# Antibody replacements against a DUF2284 domain-containing protein

The target is a DUF2284 domain-containing protein from the Microgenomates group.

Target sequence: MDKNSILHQINIDFFILSATVVQDLKMIALCRSPYYKHPIGCPNWDHKDGCPPHTKRFLSVYEPTVYIAIARLDFGKYLKLKEKIHPGWTEKALKNPRHWQGHLRAALRNFLTPDKIHTGFEIVKNAEAMGINLFETCANAGFVLERDPKNYVCHLNLLAKPTTPHRVVFCFVAPCHSVTVPHTLSFSTDYNLTNGSY

Starting antibody Fv, with heavy (HC) and light (LC) chains each numbered sequentially: VH: EVKLEESGGGLVQPGGSMKLSCATSGFRFFPPFMDWVRQSPEKGLEWVAEIRDLPFKYATYYAESVKGRFTISRDDSKRRVYLQMNTLRAEDTGIYYCTGSIFLGKILEYWGQGTLVTVSA VL: DVVMTQTPLSLPVSLGNQASISCRSSQSLLDSDGYSLLHWYLQKPGQSPKLLIYKASFRESGVPDRFSGSGSGTDFTLKISRVEAEDLGVYFCSQSLQYPYTFGSGTKLEIK

Here is the predicted structure of the unmutated complex.
Amino acid sequence: MDKNSILHQINIDFFILSATVVQDLKMIALCRSPYYKHPIGCPNWDHKDGCPPHTKRFLSVYEPTVYIAIARLDFGKYLKLKEKIHPGWTEKALKNPRHWQGHLRAALRNFLTPDKIHTGFEIVKNAEAMGINLFETCANAGFVLERDPKNYVCHLNLLAKPTTPHRVVFCFVAPCHSVTVPHTLSFSTDYNLTNGSY
Amino acid sequence: EVKLEESGGGLVQPGGSMKLSCATSGFRFFPPFMDWVRQSPEKGLEWVAEIRDLPFKYATYYAESVKGRFTISRDDSKRRVYLQMNTLRAEDTGIYYCTGSIFLGKILEYWGQGTLVTVSA
Amino acid sequence: DVVMTQTPLSLPVSLGNQASISCRSSQSLLDSDGYSLLHWYLQKPGQSPKLLIYKASFRESGVPDRFSGSGSGTDFTLKISRVEAEDLGVYFCSQSLQYPYTFGSGTKLEIK
């Protein structure tokens, strides 16, 4: 039985929270810090139209009250089933995001169809790159994310209303300073992934 | 299982007041849009009021026939919606349904069983 | 207010046959994203209305694929390809483009 068969045995829960975003200067610094293969920080920061602005510009572009859309996988059940199939694998190998991240991402995308979203709200996939602390934002809305996941892994998108009809795209192309960053910033909103990638 | 359960209906005289309550359960999170819709043999289905949640600044909307007399409200911590009805008229008689949706949309997705309001002398 | 006109008001049908219900709005139901904010409901005897089709053509979760919606703007159709006994009741169309939301008068689907 392959890896995809395990994922089909595990239900994905979906949540929509209403919350006021938590802006965090620490998130700005992490986003702009150089890291491996990205000398100007987060590559999505310079991405074309729709590129998120400078961290304090989330609130320059979007209203502060948002919805948080969450897909949650029972990671404890997943790990138990996967360990049963791969008894010789290390914990690190069992937890490898390559095996489950795409499934959770697709599940949220299929749950969040545009036909069910109110006109005037946009899906924001990179809110941390815009200086939003998703961990604290979720916690204030009563949803606790795990920093080192043992029980659950989540994929999140924000739904936010622009403050203006026309967004001005600003690209911040230079890091503000050199900072030692403990974690690589992810362009995914998989907050529970310390090594997360899209 | 998603449930919406209305309560507080009954018999009331014209000019009287009544407060309806809608309890929600089985939702992962309290619905962003909550509405009241009434049904009578004379007028059929008639939308009454809507309340939105925090990202819409708790905006409220009313049918013209009830504006100024009815007040919709919500308590997110209790996951309840209310309809305060004042200065009731015979034409307010009907079955009152609470409706909600788990998505962001102007879609009356889930309906309760309804509570009967009778306004009669 | 947007007026919703349903035809027919009563629709007798033999089981297994196709049924078709029309709904016409007094003005366009297209929103700024190009969706028609027209929805279809079924009310079975003694029950509250249940959503079948939203935004003209999207089926709600759990609704059988024998139900289909079509149309855009002002003219809309609900089709039931093979009517079953559980499909009997009153069908309503509604719009949610403008407040107040408004409903058609209903179409009663019944056995010949």

All structures and binding effects are computed rather than measured, and may be mistaken.

## Trial 1

HC P55R replaces a proline resting against target Ser18, Thr65, Val66, Tyr67 and Phe121, and HC F103L a ring against target Phe111 and Lys116. Against the starting design, the first baseline, predicted binding is judged far worse. No reliable pose emerges, but arginine may fit this largely uncharged patch poorly.

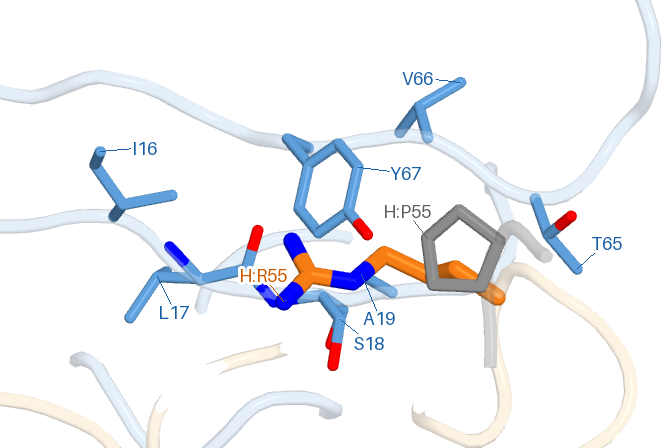
HC P55R, laid onto the earlier pose near target Ser18, Thr65 and Tyr67, with the old side chain gray, the new orange and target residues blue. Dashes in these pictures mark polar contacts in a single prediction; the text goes by what most predictions agree on, which may be fewer bonds.

## Trial 2

HC R28F replaces an arginine that touches target Phe15 and pairs with Asp13, near the like-charged Arg72. HC P32H alters a contact with target Tyr67, and HC G105S a glycine grazing target Lys116 and His118. The modelled complex seems more tightly bound, and becomes the baseline.

HC Phe28 keeps the target Phe15 contact, shedding both the salt bridge and a possible repulsion. HC His32 adds a hydrogen bond to the backbone of target Ile16, while HC Ser105 remains peripheral. The new bond and the relief of repulsion may both contribute.

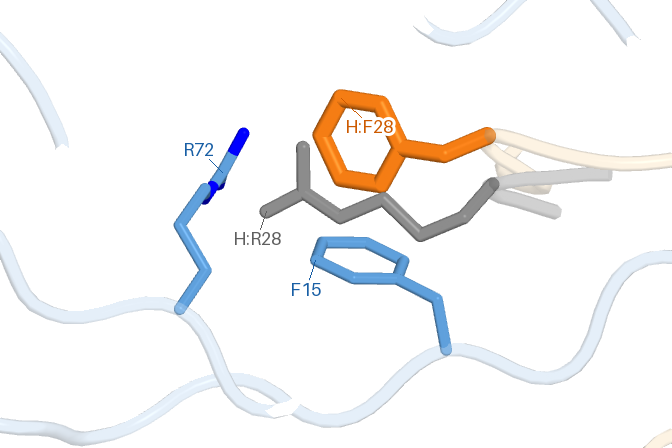
HC R28F near target Phe15 and Arg72, with the old binder laid onto the new pose.

## Trial 3

HC D53L removes a hydrogen-bond partner of target Tyr67. HC L104S shortens a leucine lying among target Ile16, Tyr67, Ile117, His118 and Leu159. The variant is predicted to be a far weaker binder than the baseline. Its placement is uncertain; losing a polar anchor and hydrophobic packing together is a plausible cause.

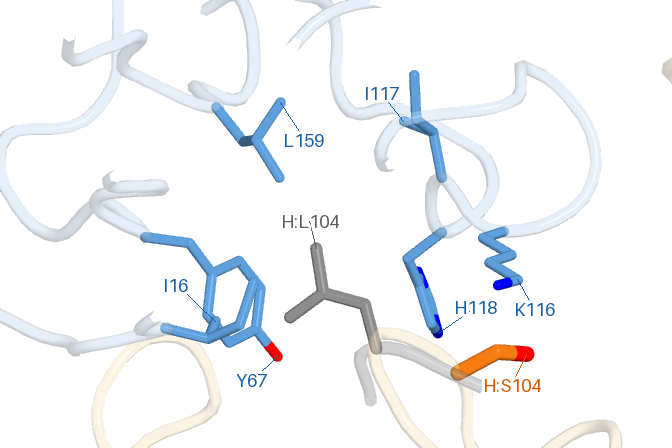
HC L104S among target Ile16, Tyr67, Ile117 and Leu159.

## Trial 4

HC H32Y replaces the histidine bonded to target Ile16, HC P55V the proline on the target Tyr67 patch, and LC Y35F a tyrosine bonded to the backbone of target Asp115. Together they are expected to lower affinity. The pose shifts: HC Tyr32 has no stable contact, HC Val55 misses target Ser18, and LC Phe35 packs without the bond. The lost hydrogen bonds may contribute.

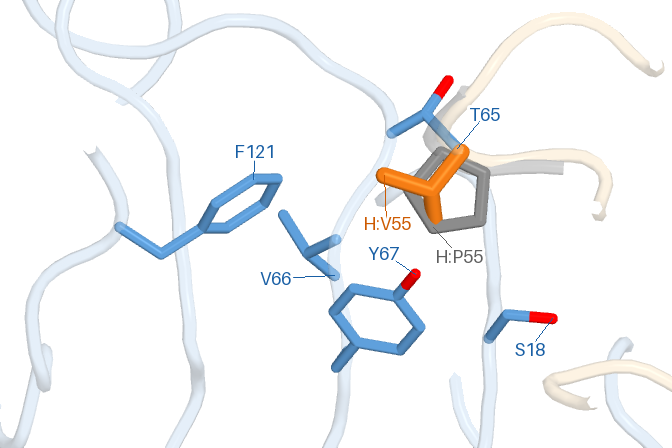
HC P55V beside target Ser18, Thr65, Val66, Tyr67 and Phe121.

## Trial 5

HC P55A, F56L and L104I alter residues surrounding target Tyr67, the latter two also touching target His118. The predicted verdict is far worse. HC Ala55 gains backbone hydrogen bonds but loses target Phe121, HC Leu56 leaves target Tyr67, and HC Ile104 loses target Leu159 and its backbone bonds. Smaller or differently branched side chains probably fill this surface less well.

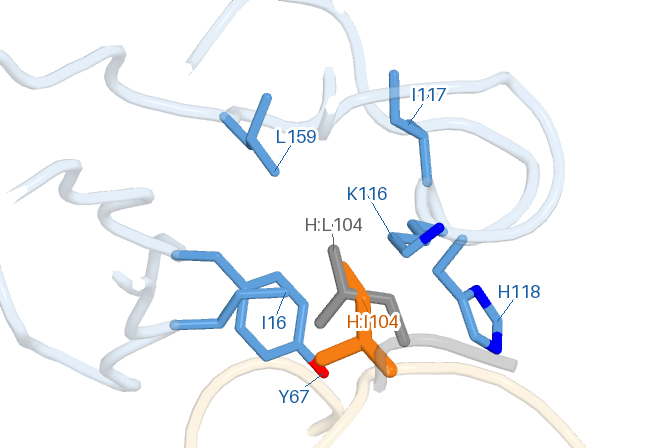
HC L104I among target Tyr67, Lys116, His118 and Leu159.

## Trial 6

HC F28L and F29T remove rings lying along the target strand from Phe15 to Leu17, and HC H32P removes the histidine bonded to it. Predicted binding is judged worse than the baseline's. HC Leu28 still touches target Phe15 and HC Thr29 bonds to the target Ile16 backbone, but HC Pro32 reaches only target Tyr67. Thinner coverage of the strand may outweigh the new bond.

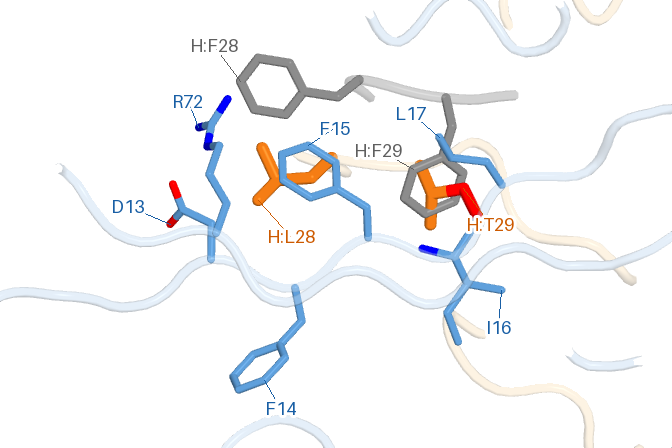
HC F29T and F28L along target Phe15, Ile16 and Leu17.

## Trial 7

HC F29W enlarges a ring on that strand, and HC L54F a leucine on target Ser18, Ala19 and Thr65. The modelled complex seems more loosely bound. HC Trp29 makes no lasting contact, HC Phe54 misses target Ser18, and HC Pro55 leaves target Thr65 and Phe121, suggesting that the bulk is poorly accommodated.

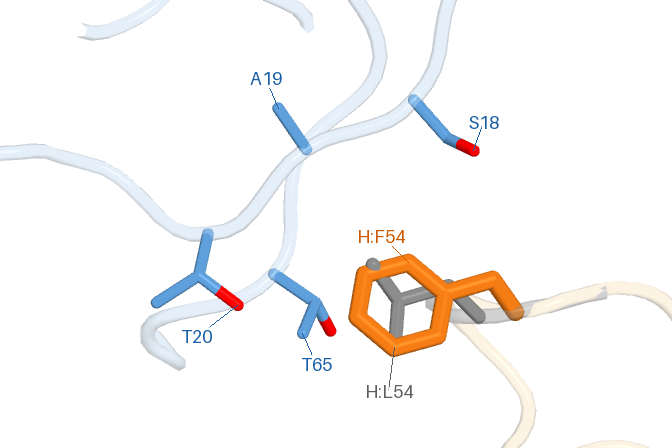
HC L54F beside target Ser18, Ala19 and Thr65.

## Trial 8

HC S105D alters a serine skirting target Asp115, Lys116 and His118, and LC S32I one brushing target Thr119. LC Y54Q replaces a hydrogen-bond partner of target Asp115. The prediction is a far weaker binder. No dependable pose is found, though the added carboxylate could repel target Asp115.

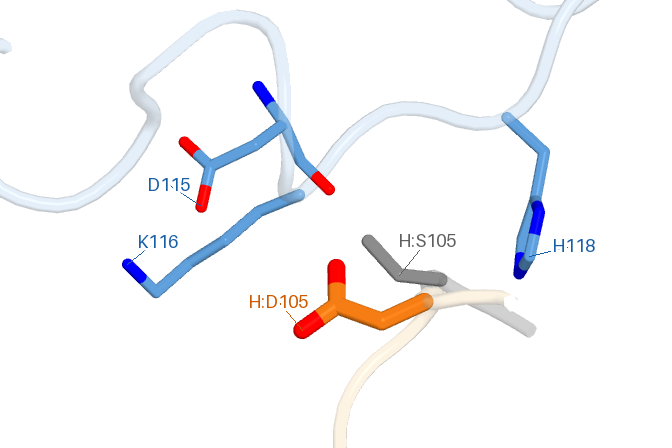
HC S105D near target Asp115, Lys116 and His118.

## Trial 9

HC F29L changes the ring on target Phe15 to Leu17, HC D53P the aspartate bonded to target Tyr67, and LC S32V the serine near target Thr119. These replacements are expected to lower affinity sharply. The contacts are unresolved, but proline cannot reproduce the aspartate's side-chain bonding and may distort the loop.

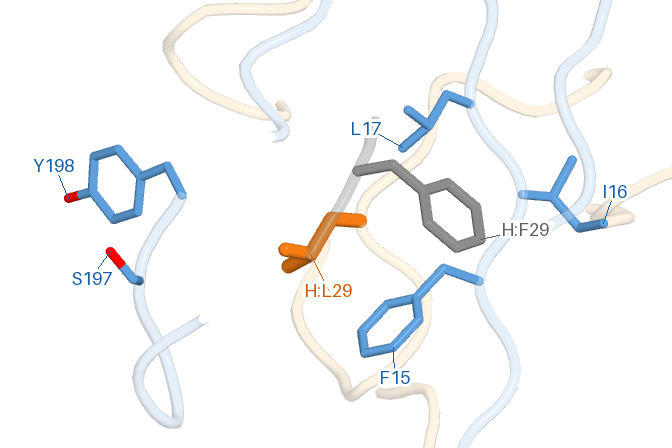
HC F29L beside target Phe15, Ile16 and Leu17.

## Trial 10

HC F28P replaces the ring on target Phe15, and HC H32Y the histidine on target Ile16 and Tyr67. The computed verdict is far worse. Both positions keep their contacts, which therefore do not explain the result. Elsewhere, LC Tyr35 leaves target Asp115 and HC Leu54 leaves target Ser18, hinting at an indirect effect.

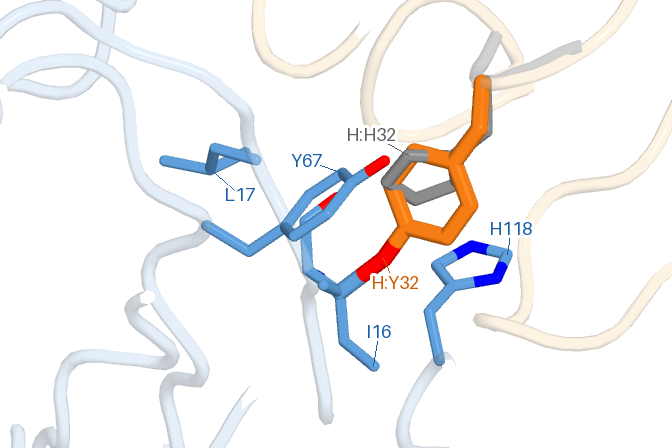
HC H32Y beside target Ile16 and Tyr67.

## Trial 11

HC D53L removes the aspartate bonded to target Tyr67, while HC L54S and L104A trim leucines near target Ala19 and Ile117, respectively. Predicted binding is judged far worse. The binder cannot be placed reliably; as in trial 3, both polar and hydrophobic anchors are probably lost.

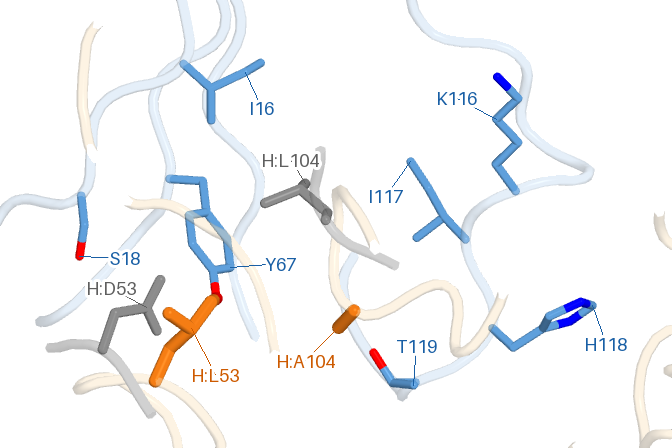
HC L104A and D53L near target Ile16, Tyr67 and His118.

## Trial 12

HC F28T replaces the ring on target Phe15, while HC L54E and P55L alter neighbours on target Thr65. The modelled complex seems far more loosely bound. Its geometry is uncertain, but placing a charge where leucine packed could be costly.

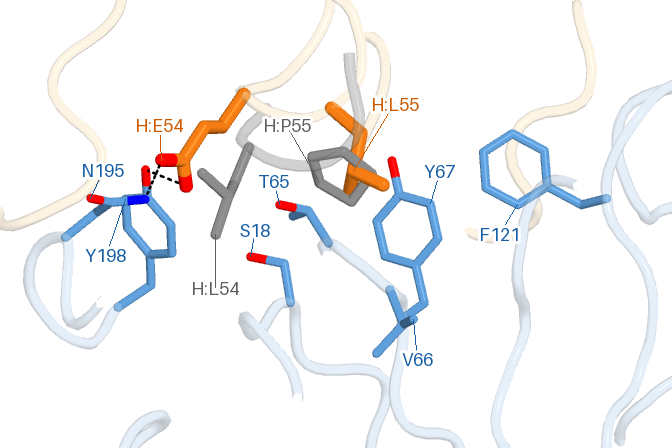
HC P55L and L54E near target Ser18, Thr65 and Tyr67.

## Trial 13

HC H32P replaces the histidine bonded to target Ile16, and HC P55V the proline on the target Tyr67 patch. The variant is predicted to be a weaker binder than the baseline. In a shifted pose, HC Pro32 loses target Ile16 and HC Val55 misses target Ser18 and Val66. As in trials 4 and 6, losing the histidine may loosen the hold on the strand.

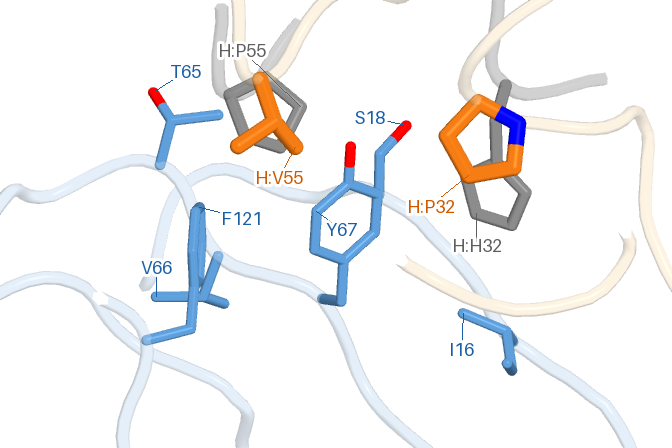
HC P55V and H32P near target Ile16, Val66 and Tyr67.

## Trial 14

HC F29T replaces the ring on target Phe15 to Leu17, HC P55V the proline on the target Tyr67 patch, and LC Y35F the tyrosine bonded to target Asp115. Together they are expected to raise affinity, and all enter the baseline.

HC Thr29 touches only target Leu17, HC Val55 keeps its patch except target Ser18, and LC Phe35 still meets target Pro114 and Asp115. HC Phe103 gains target Phe15, but the contacts hardly explain the improvement. Trial 4 differs only at HC 29 and 32, so the contrast points to the new threonine, the retained histidine, or both.

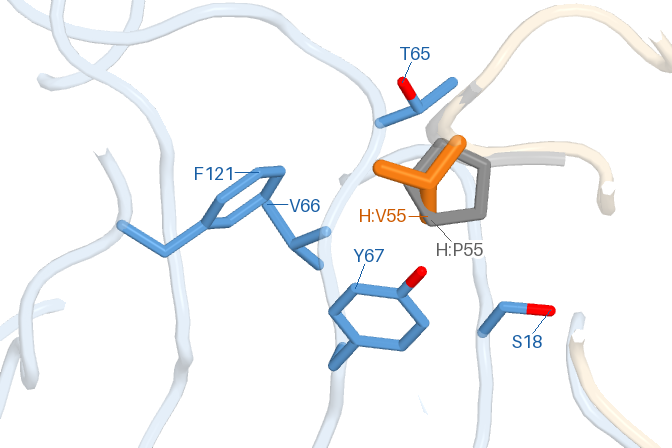
HC P55V against target Thr65, Val66, Tyr67 and Phe121.

## Trial 15

HC F30M changes a residue without stable target contact, and HC F33W a ring on target His118. The predicted verdict is better, and both are kept. HC Met30 remains unengaged and HC Trp33 stays on target His118, while HC Phe28 gains target Leu17 and LC Lys55 settles against target Asp115. The broader indole or an adjusted loop may be responsible.

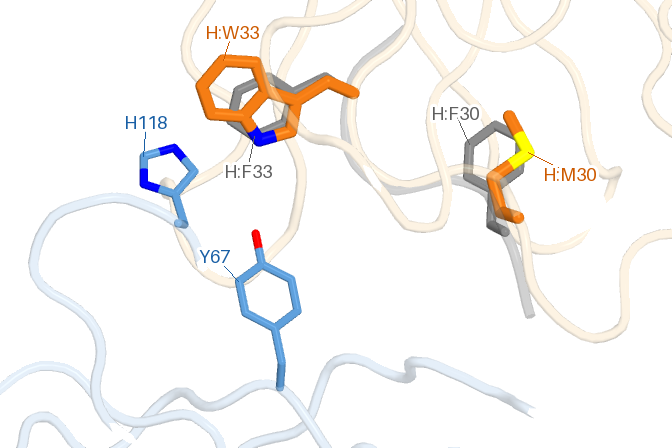
HC F33W and F30M with target Tyr67 and His118.

## What the predictions favor

The best design comes from trial 15 and is predicted to bind far better than the start. It carries HC R28F, F29T, F30M, P32H, F33W, P55V and G105S, with LC Y35F.

Final sequence: VH: EVKLEESGGGLVQPGGSMKLSCATSGFFTMPHWMDWVRQSPEKGLEWVAEIRDLVFKYATYYAESVKGRFTISRDDSKRRVYLQMNTLRAEDTGIYYCTGSIFLSKILEYWGQGTLVTVSA VL: DVVMTQTPLSLPVSLGNQASISCRSSQSLLDSDGFSLLHWYLQKPGQSPKLLIYKASFRESGVPDRFSGSGSGTDFTLKISRVEAEDLGVYFCSQSLQYPYTFGSGTKLEIK

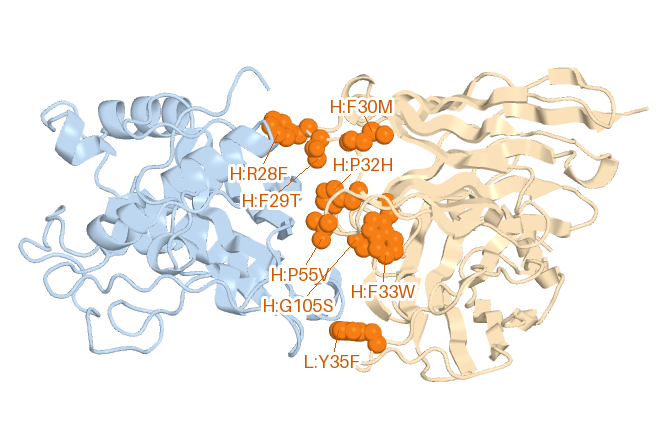
The final complex, with the target pale blue, the binder pale orange and side chains that differ from the start as orange spheres.

Because no replacement is tested alone, individual preferences are inferences. Along the target strand from Phe15 to Leu17, the predictions favor phenylalanine at HC 28 and a backbone-bonding histidine at HC 32, while threonine suffices at HC 29. Around target Thr65, Tyr67 and Phe121, they favor a hydrogen-bonding HC Asp53 followed by nonpolar residues: HC Leu54, a compact valine or proline at HC 55, and HC Phe56. Aromatic HC Trp33 and HC Phe103 cover target His118 and Phe111, respectively. LC Tyr54 and LC Lys55 hydrogen-bond to target Asp115, and LC Asp33 to target Thr119, whereas LC 35 needs no hydroxyl.

The predictions disfavor combinations that add charge at HC 54, 55 or 105, enlarge HC 29 and 54, or replace HC His32 or HC Asp53. They also favor keeping HC Leu104: although it is not among the final model's contacts, every variant lacking it is computed to bind far worse.